# Antibody Fv design against a DUF4314 domain-containing protein

The target was a DUF4314 domain-containing protein from the Vibrio harveyi group.

Target sequence: MKIEGMPSQFKVNMVKNSFPEGTRIEMLSMQNDPDPIPTGTKGTVKSVDDMGTLLMSWDNGRTLGVCVLEGDEVKII

Starting Fv, numbered sequentially along each chain: VH: EVQLQQSGPELVQPGASVKISCKTSGYGALKYKTHWVKQSHGKSLEWIGGINFINGETSYKQSFKDKATLTVDKSSSTAYMELNSLTSEDSAVYYCATKFMKYWGQGTLVTVSA VL: DILLTQSPAILSVSPGERVSFSCRASQSVRFFLHWFQQRINGSPRLLIEYIAFPASGIPSRFSGSGSGTDFTLTINSVESEDIADYYCQQKLNGRRTFGSGTKLEIK

The two are predicted to dock like this:
């Protein structure tokens, strides 16, 4: 165990298991971003990084990531 | 560390409205949604809804959409819940909670009596 | 929406016994399942988040397990301070549901 200030590796692994590459999601609520992905926007999960961030390809062309462990909320569709 | 301080108990008449406050202290606490929970005497916890402190976005349990109104005042770090058209069914303890419901207020007792 | 059914409604055990609390969801909640403790006259207290991860300060005798629709909270050796109501909660899709609750009594 080596990380103070990083999320638990177990939590990150659970995010990875729930959001495999290709998962379709809809944005419900994004926090702490000056230009958030609008509620209702759909996109595809490309991967989950080691911080538990969903790396995204949104249908509107954006790539802004989703931090489900930091309060961002999405719906799997 | 986050602390939530709720307003005191309310004794109100049927048909009235009540507004409960939940003041949040702690650095960075406002980045998390504030959630509201109802607990009638001897019964389970019931989620009412949540509100994003930054942009004011709300979500509600369907049964509370016409009963509860959630608002925030960022300048005072205070969340509010207003309950309207009170009946005896609304008598309960109401909690606020934040940071994925890790931190809870002390509860506010609302008693609706004629 | 998603119903969480807890069983049994009441557990009565002696100090030192192992006890398990059951929570069943009406549909999969994936890993978005949490457990709360509420002592008499107290506010709810987060025990376990995301099925199995103890919250900060939670004694090691508490553990969680399960997947999908079936979840278990376990106390390996019950202590008198564990007298409380226990609730599961799901937060799939940003909406939250609490289970019906299980009361733990020590006898």
């Amino acid at each position: 165990m080596k990380i103070e200030g990083m999320p638990s590796q177990f939590k990150v692994n659970m995010v990875k298991n729930s959001f495999p590459e290709g998962t379709r999601i809809e944005m419900l609520s994004m926090q702490n971003d000056p230009d958030p992905i609008p509620t209702g926007t759909k996109g595809t999960v490309k991967s989950v990084d080691d911080m538990g961030t969903l790396l995204m390809s949104w249908d509107n062309g954006r790539t802004l990531g989703v931090c489900v462990l930091e309060g961002d909320e999405v719906k799997i569709i | 560390e986050v602390q939530l301080q709720q307003s005191g108990p309310e004794l109100v008449q049927p048909g009235a409205s009540v507004k409960i406050s939940c003041k949040t202290s702690g650095y960075g606490a406002l980045k998390y949604k504030t959630h509201w929970v109802k607990q009638s005497h001897g019964k389970s916890l019931e989620w009412i809804g949540g509100i994003n402190f930054i942009n004011g976005e709300t979500s509600y349990k369907q049964s509370f959409k016409d009963k509860a109104t959630l608002t925030v005042d960022k300048s005072s770090s205070t969340a509010y819940m207003e309950l309207n058209s009170l009946t005896s069914e609304d008598s309960a303890v109401y909690y606020c909670a934040t940071k994925f419901m890790k931190y809870w207020g002390q509860g506010t007792l609302v008693t609706v009596s004629a | 929406d998603i119903l969480l059914t807890q069983s049994p409604a009441i557990l009565s055990v002696s100090p030192g016994e192992r006890v398990s609390f059951s929570c069943r969801a009406s549909q999969s909640v994936r890993f978005f399942l949490h457990w709360f403790q509420q002592r008499i006259n107290g506010s709810p207290r987060l025990l376990i988040e995301y099925i199995a991860f103890p919250a900060s300060g939670i004694p090691s005798r508490f553990s969680g397990s399960g997947s999908g629709t079936d979840f278990t909270l376990t106390i390996n050796s019950v202590e008198s301070e564990d007298i409380a109501d226990y609730y599961c909660q799901q937060k799939l899709n940003g909406r939250r549901t609490f289970g019906s609750g299980t009361k733990l009594e020590i006898k």

All structures and binding effects described here were predicted, not measured.

## Trial 1: heavy-chain Y32R, light-chain F31M/F32G

Heavy-chain Y32 grazed target Q31 and E70, while light-chain F31 lay against M14, V15 and S18, and F32 against F19. Predictions suggested poorer binding with the combined substitutions, and the starting Fv remained the working design. The variant could not be placed reliably. Lost hydrophobic contact was a plausible cause, but no single change could be blamed.

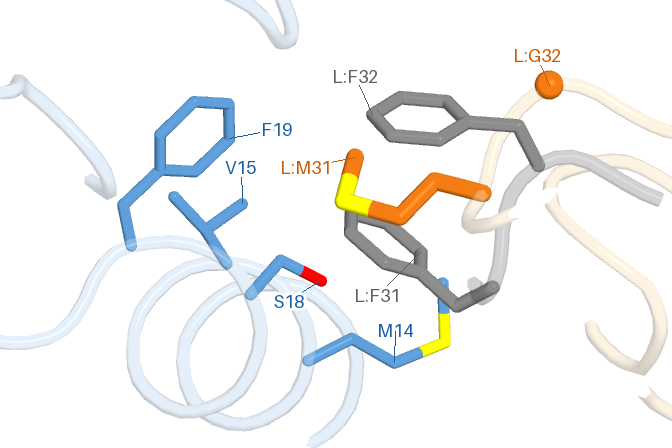
Light-chain F31M/F32G near target M14, V15, S18 and F19, with old side chains gray, new ones orange and target residues blue. The close-ups each come from a single predicted structure, whose polar contacts are dashed; some don't hold up in repeat predictions, and the text doesn't count them.

## Trial 2: light-chain E49W

Framework residue E49 rested against target K11 and formed a salt bridge with it. With tryptophan there, predicted association was disfavored relative to the working design. No dependable pose emerged, probably because a bulky, neutral indole could not replace the charge pairing.

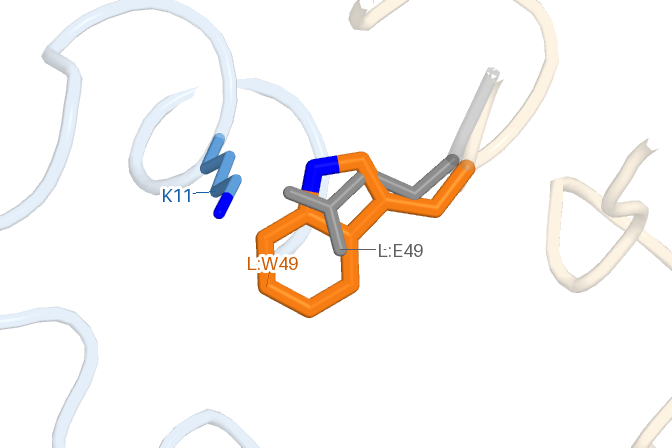
Light-chain E49W beside target K11, overlaid on the earlier design's pose.

## Trial 3: heavy-chain E57Q

E57, in CDR-H2, hydrogen-bonded to target loop residue T39. Modelled binding was essentially unaffected by E57Q, which was not kept. Glutamine made the same bond, suggesting that this neutral hydroxyl partner did not require a charge.

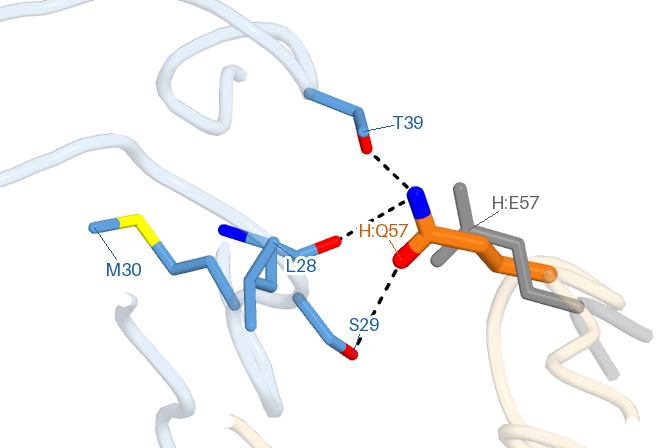
Heavy-chain E57Q with target L28, S29, M30 and T39.

## Trial 4: heavy-chain K33Y, light-chain Y50A/F53T

Heavy-chain K33 formed a salt bridge with target E73. In CDR-L2, Y50 contacted target K11 and L69, and F53 covered F10 and M14. The variant was predicted to be less able to bind and was dropped. Its position on the target was uncertain; losing the charge pair, the aromatic packing or both could have been responsible.

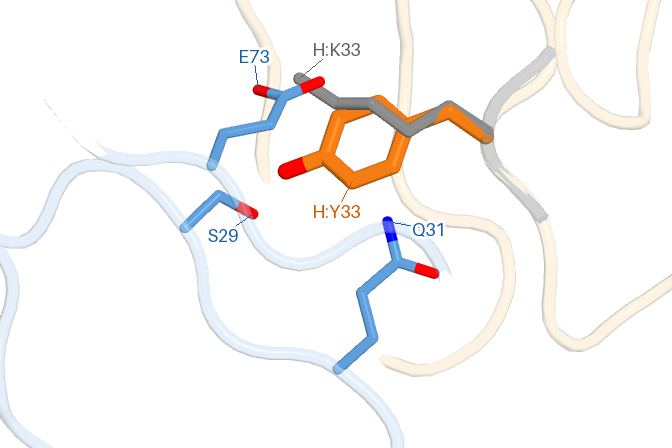
Heavy-chain K33Y near target S29, Q31 and E73, overlaid on the earlier design's pose.

## Trial 5: light-chain N93G

N93, in CDR-L3, leaned on K75 in a target strand. Predicted affinity declined with N93G, so asparagine stayed. No reliable complex was obtained, but glycine would have removed the side-chain contact and may have loosened the loop.

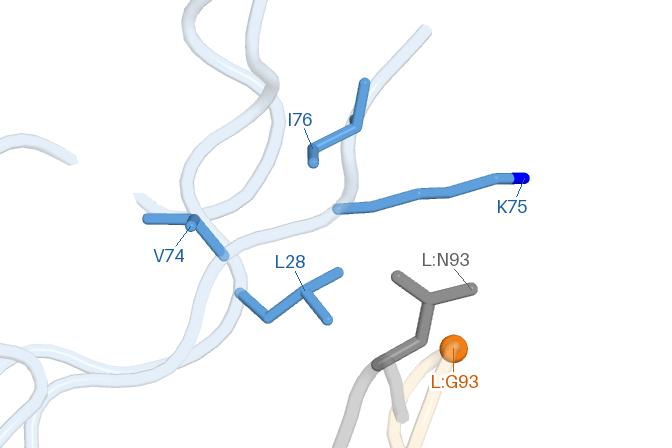
Light-chain N93G near target L28, V74, K75 and I76, overlaid on the earlier design's pose.

## Trial 6: heavy-chain K31T, light-chain R30S/E49Y

Heavy-chain K31 paired with target E70, light-chain R30 lay against I76, and light-chain E49 paired with K11. This mutant was expected to bind less avidly than the working design and was set aside. Its pose was unresolved. Removing the E49 charge may have hurt, as in trial 2, though the other substitutions confounded that reading.

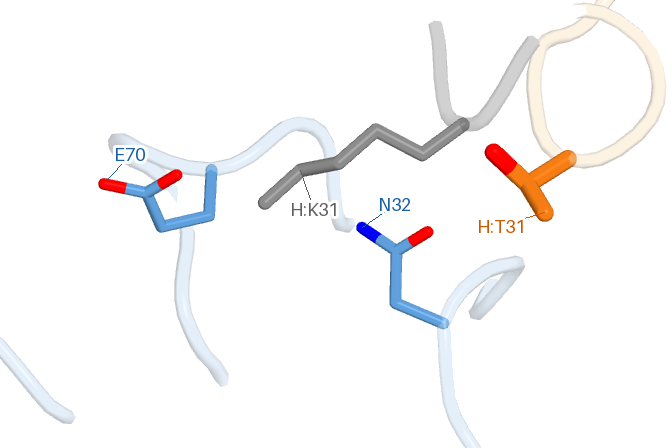
Heavy-chain K31T with target N32 and E70.

## Trial 7: light-chain G94E

G94, in CDR-L3, only brushed target E73. Calculations for G94E suggested poorer binding, and glycine was retained. Without a trustworthy pose the reason remained an inference: a carboxylate could have repelled E73, or the loop may have had no room for a side chain.

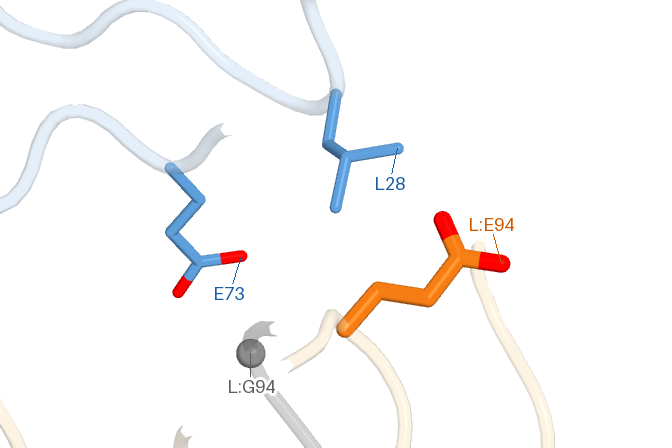
Light-chain G94E with target L28 and E73.

## Trial 8: light-chain F31Y

F31, in CDR-L1, sat on the target helix at M14, V15 and S18. For the F31Y binder, computed association was less favorable than for the working design, which stood. The variant had no convincing placement. The added hydroxyl may have been awkward on this largely nonpolar patch, at least with these neighboring binder residues.

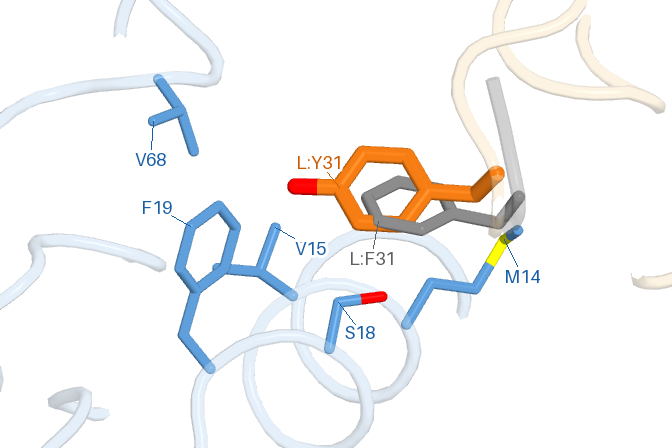
Light-chain F31Y with target M14, V15, S18, F19 and V68.

## Trial 9: light-chain F31Y/Y50W/F53M

Here F31Y was joined by changes to Y50, which touched target K11 and L69, and F53, which touched F10 and M14. Predicted binding was about unchanged, and the set was not adopted.

Y31 now met target M14 and N17, W50 covered M14, V15 and L69, and M53 reached S8, F10 and K11. Light-chain R30 gained a hydrogen bond to the S18 backbone, and F32 also contacted S18. Tryptophan apparently took over the V15 packing, which could explain why Y31 was tolerated here.

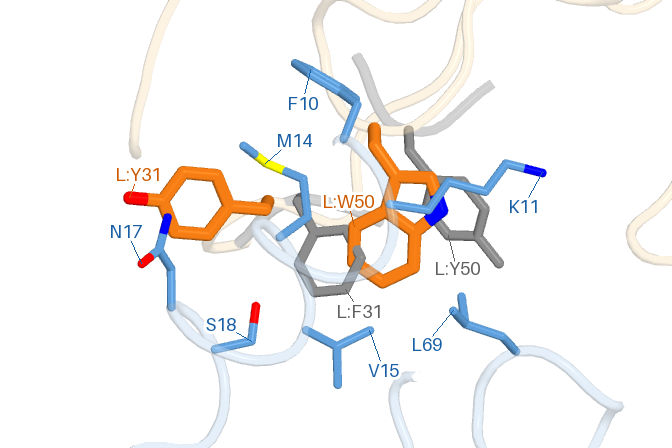
Light-chain Y50W and F31Y with target F10, K11, M14, V15, N17, S18 and L69.

## Trial 10: heavy-chain F100Q

F100, in CDR-H3, lay over target loop residues E70 and G71. F100Q was predicted to leave the Fv better able to bind, and it entered the working design.

Q100 kept the G71 contact. Light-chain R30 gained a bond to the S18 backbone, while heavy-chain K31 lost its salt bridge with E70. A flexible amide may have suited this acidic loop better than a ring, although the contacts alone did not explain the gain.

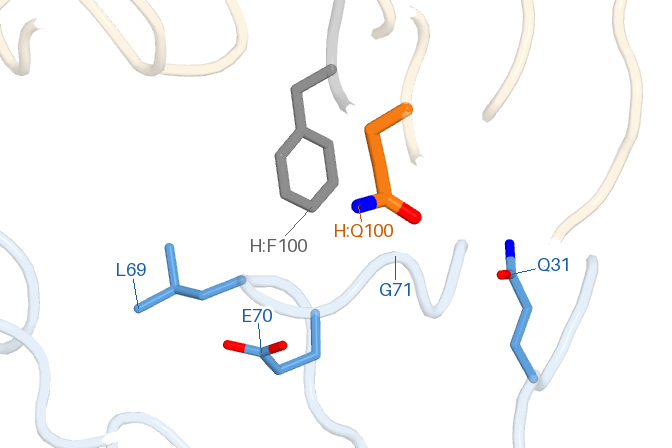
Heavy-chain F100Q with target Q31, L69, E70 and G71.

## Trial 11: heavy-chain Y32I/N52G, light-chain Y50R

Heavy-chain Y32 and N52 made glancing contacts with target Q31 and M30, respectively. Light-chain Y50 rested on L69 and hydrogen-bonded to the V68 backbone. Predicted affinity fell sharply, and the substitutions were discarded. No credible pose was found. Y50R was a natural suspect, since it removed an aromatic contact and put a positive charge near target K11, but it was not tested alone.

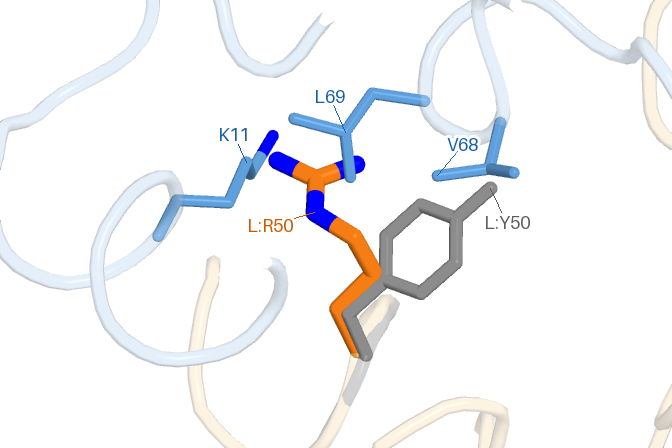
Light-chain Y50R near target K11, V68 and L69, overlaid on the earlier design's pose.

## Trial 12: heavy-chain Q100Y

Q100 sat against target G71. The Q100Y mutant was expected to bind less avidly, so glutamine stayed. Tyrosine contacted E70 and G71 and hydrogen-bonded to the E70 backbone, but the salt bridge between light-chain E49 and target K11 disappeared. A ring here may have shifted the Fv, gaining local contact at a cost elsewhere.

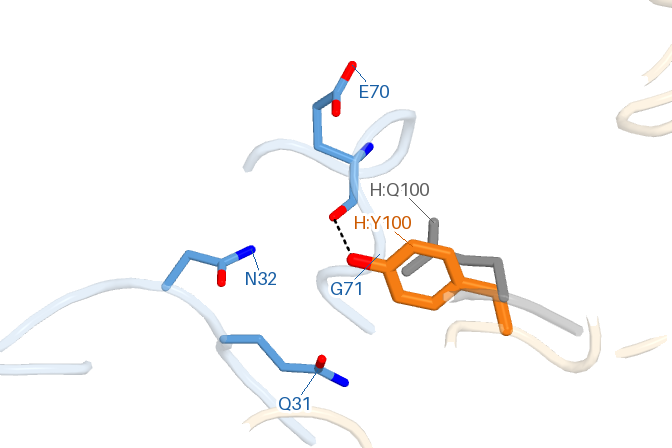
Heavy-chain Q100Y with target Q31, N32, E70 and G71.

## Trial 13: light-chain R30L

R30, in CDR-L1, lay against target S18 and I76 and bonded to the S18 backbone. Modelling suggested better binding with R30L, which was carried forward. Leucine only skimmed S18 and I76, so added contact was not the explanation. Possibly a neutral, less flexible side chain was cheaper to desolvate and order beside I76.

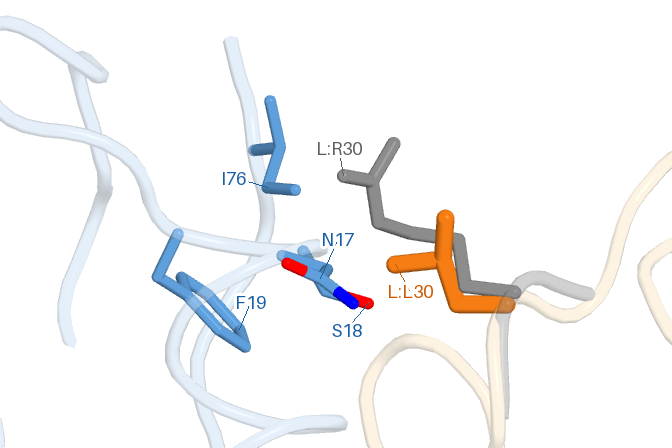
Light-chain R30L with target N17, S18, F19 and I76.

## Trial 14: heavy-chain E57Q

E57Q was tried again, with E57 now only just reaching target T39. Predicted association was on par with the working design, and glutamate remained. Q57 hydrogen-bonded to T39 and the L28 backbone. Such bonds may merely have replaced bonds to water.

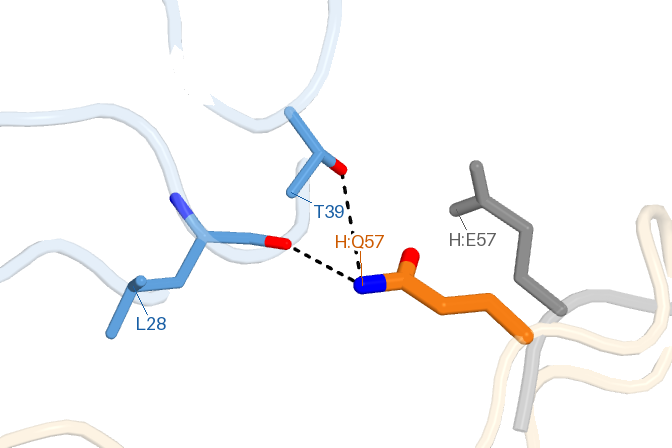
Heavy-chain E57Q with target L28 and T39.

## Trial 15: heavy-chain N52V

N52, in CDR-H2, made slight contact with target M30. Computed binding was enhanced by N52V, and it joined the working design. Valine settled against target Q31, although a salt bridge between light-chain R96 and target E73 was lost. A compact nonpolar group probably fitted here better than an amide with no hydrogen-bonding partner on the target.

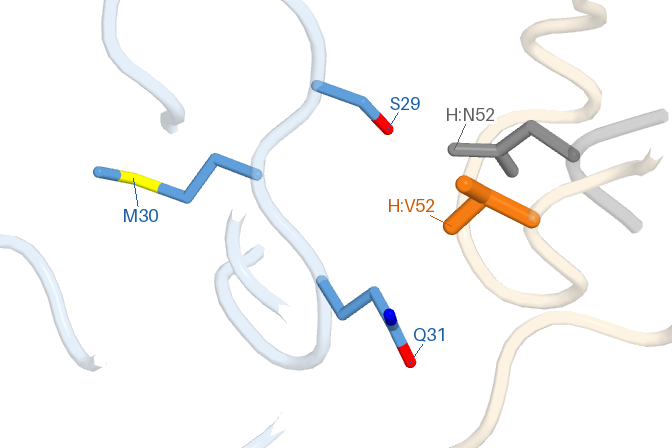
Heavy-chain N52V with target S29, M30 and Q31.

## Trial 16: light-chain A52S

A52, in CDR-L2, had no persistent contact with the target. The A52S variant was predicted to be about as able to bind and was not kept. Serine did not engage the target either, which likely explained the indifference.

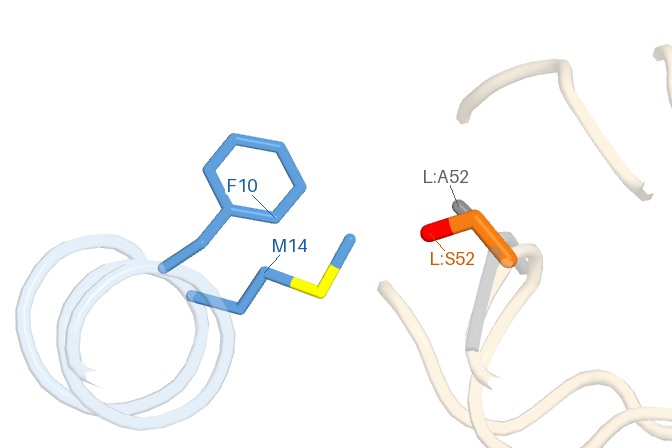
Light-chain A52S with target F10 and M14.

## Trial 17: light-chain F31L/K91N/R96Y

F31 covered target M14, V15, S18 and F19, whereas K91 and R96, in CDR-L3, had no stable target contacts. Predicted affinity improved, and all three substitutions were carried forward.

L31 held on to M14 and V15, N91 brushed E73, and Y96 both lay against E73 and hydrogen-bonded to it. Light-chain L30 also closed on S18, and N93 gained a bond to the I76 backbone. Replacing unpaired charges with neutral polar groups may have seated CDR-L3 better on the target strand, but the individual contributions could not be separated.

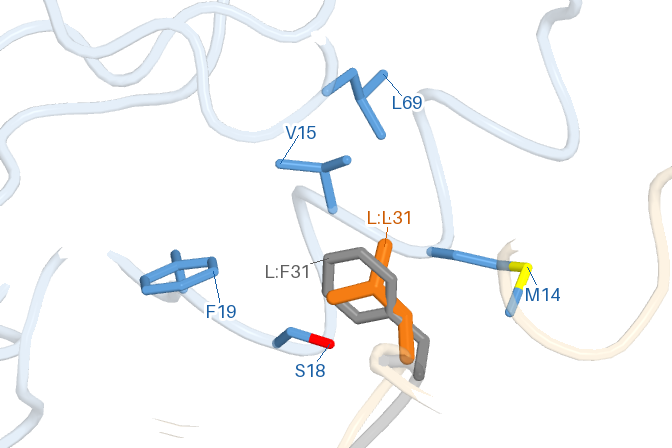
Light-chain F31L with target M14, V15, S18, F19 and L69.

## Trial 18: light-chain L33M

L33, in CDR-L1, made no lasting target contact. The L33M mutant was expected to bind much as the working design did, and leucine was retained. Methionine also stayed clear of the target, so this conservative exchange presumably left the interface undisturbed.

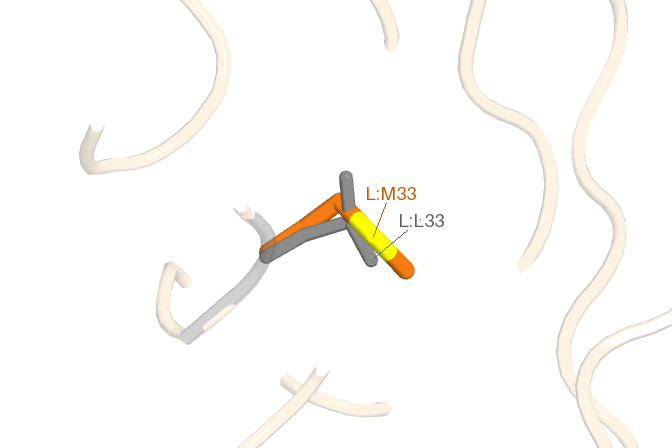
Light-chain L33M, with no target residue close enough to be drawn.

## The final design and what the target favored

The best design came from trial 17 and carried heavy-chain N52V/F100Q and light-chain R30L/F31L/K91N/R96Y. It was predicted to bind far better than the starting Fv, with a confidently modelled interface.

Final Fv: VH: EVQLQQSGPELVQPGASVKISCKTSGYGALKYKTHWVKQSHGKSLEWIGGIVFINGETSYKQSFKDKATLTVDKSSSTAYMELNSLTSEDSAVYYCATKQMKYWGQGTLVTVSA VL: DILLTQSPAILSVSPGERVSFSCRASQSVLLFLHWFQQRINGSPRLLIEYIAFPASGIPSRFSGSGSGTDFTLTINSVESEDIADYYCQQNLNGRYTFGSGTKLEIK

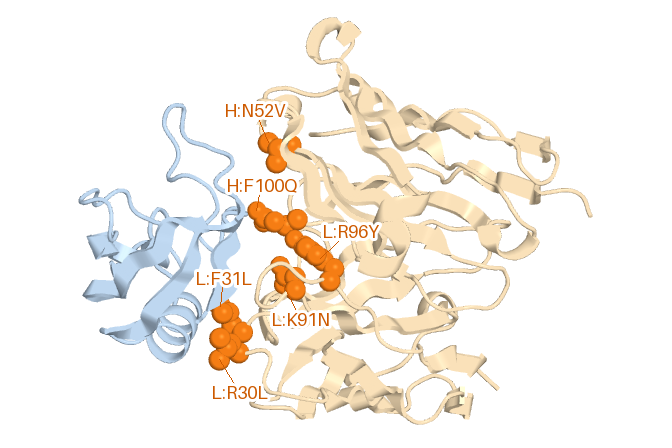
The final complex, with the target pale blue, the binder pale orange and side chains that differ from the start as orange spheres.

The predictions favored hydrophobic cover over and around the target helix. Light-chain L30 met S18, L31 met M14 and V15, F32 met F19, and I51 met M14. F53 spanned F10, K11 and M14, while Y50 contacted K11 and L69 and bonded to the V68 backbone.

Around that patch, they favored well-matched polar groups: an acid at light-chain 49 for target K11, lysine at heavy-chain 33 and tyrosine at light-chain 96 for E73, and asparagine at light-chain 93 for K75 and the I76 backbone. Heavy-chain 100 did best with glutamine against E70 and G71, and heavy-chain 52 did better with valine than asparagine. Heavy-chain 57 accepted either acid or amide opposite T39.

The predictions argued against losing the K11 charge partner, adding an acid beside E73, placing rings at heavy-chain 100, or introducing glycine at light-chain 93 or tyrosine alone at light-chain 31. Combinations that shrank the light-chain aromatics at 32, 50 or 53 substantially also fared poorly, and extra hydrogen bonds did not by themselves improve predicted binding.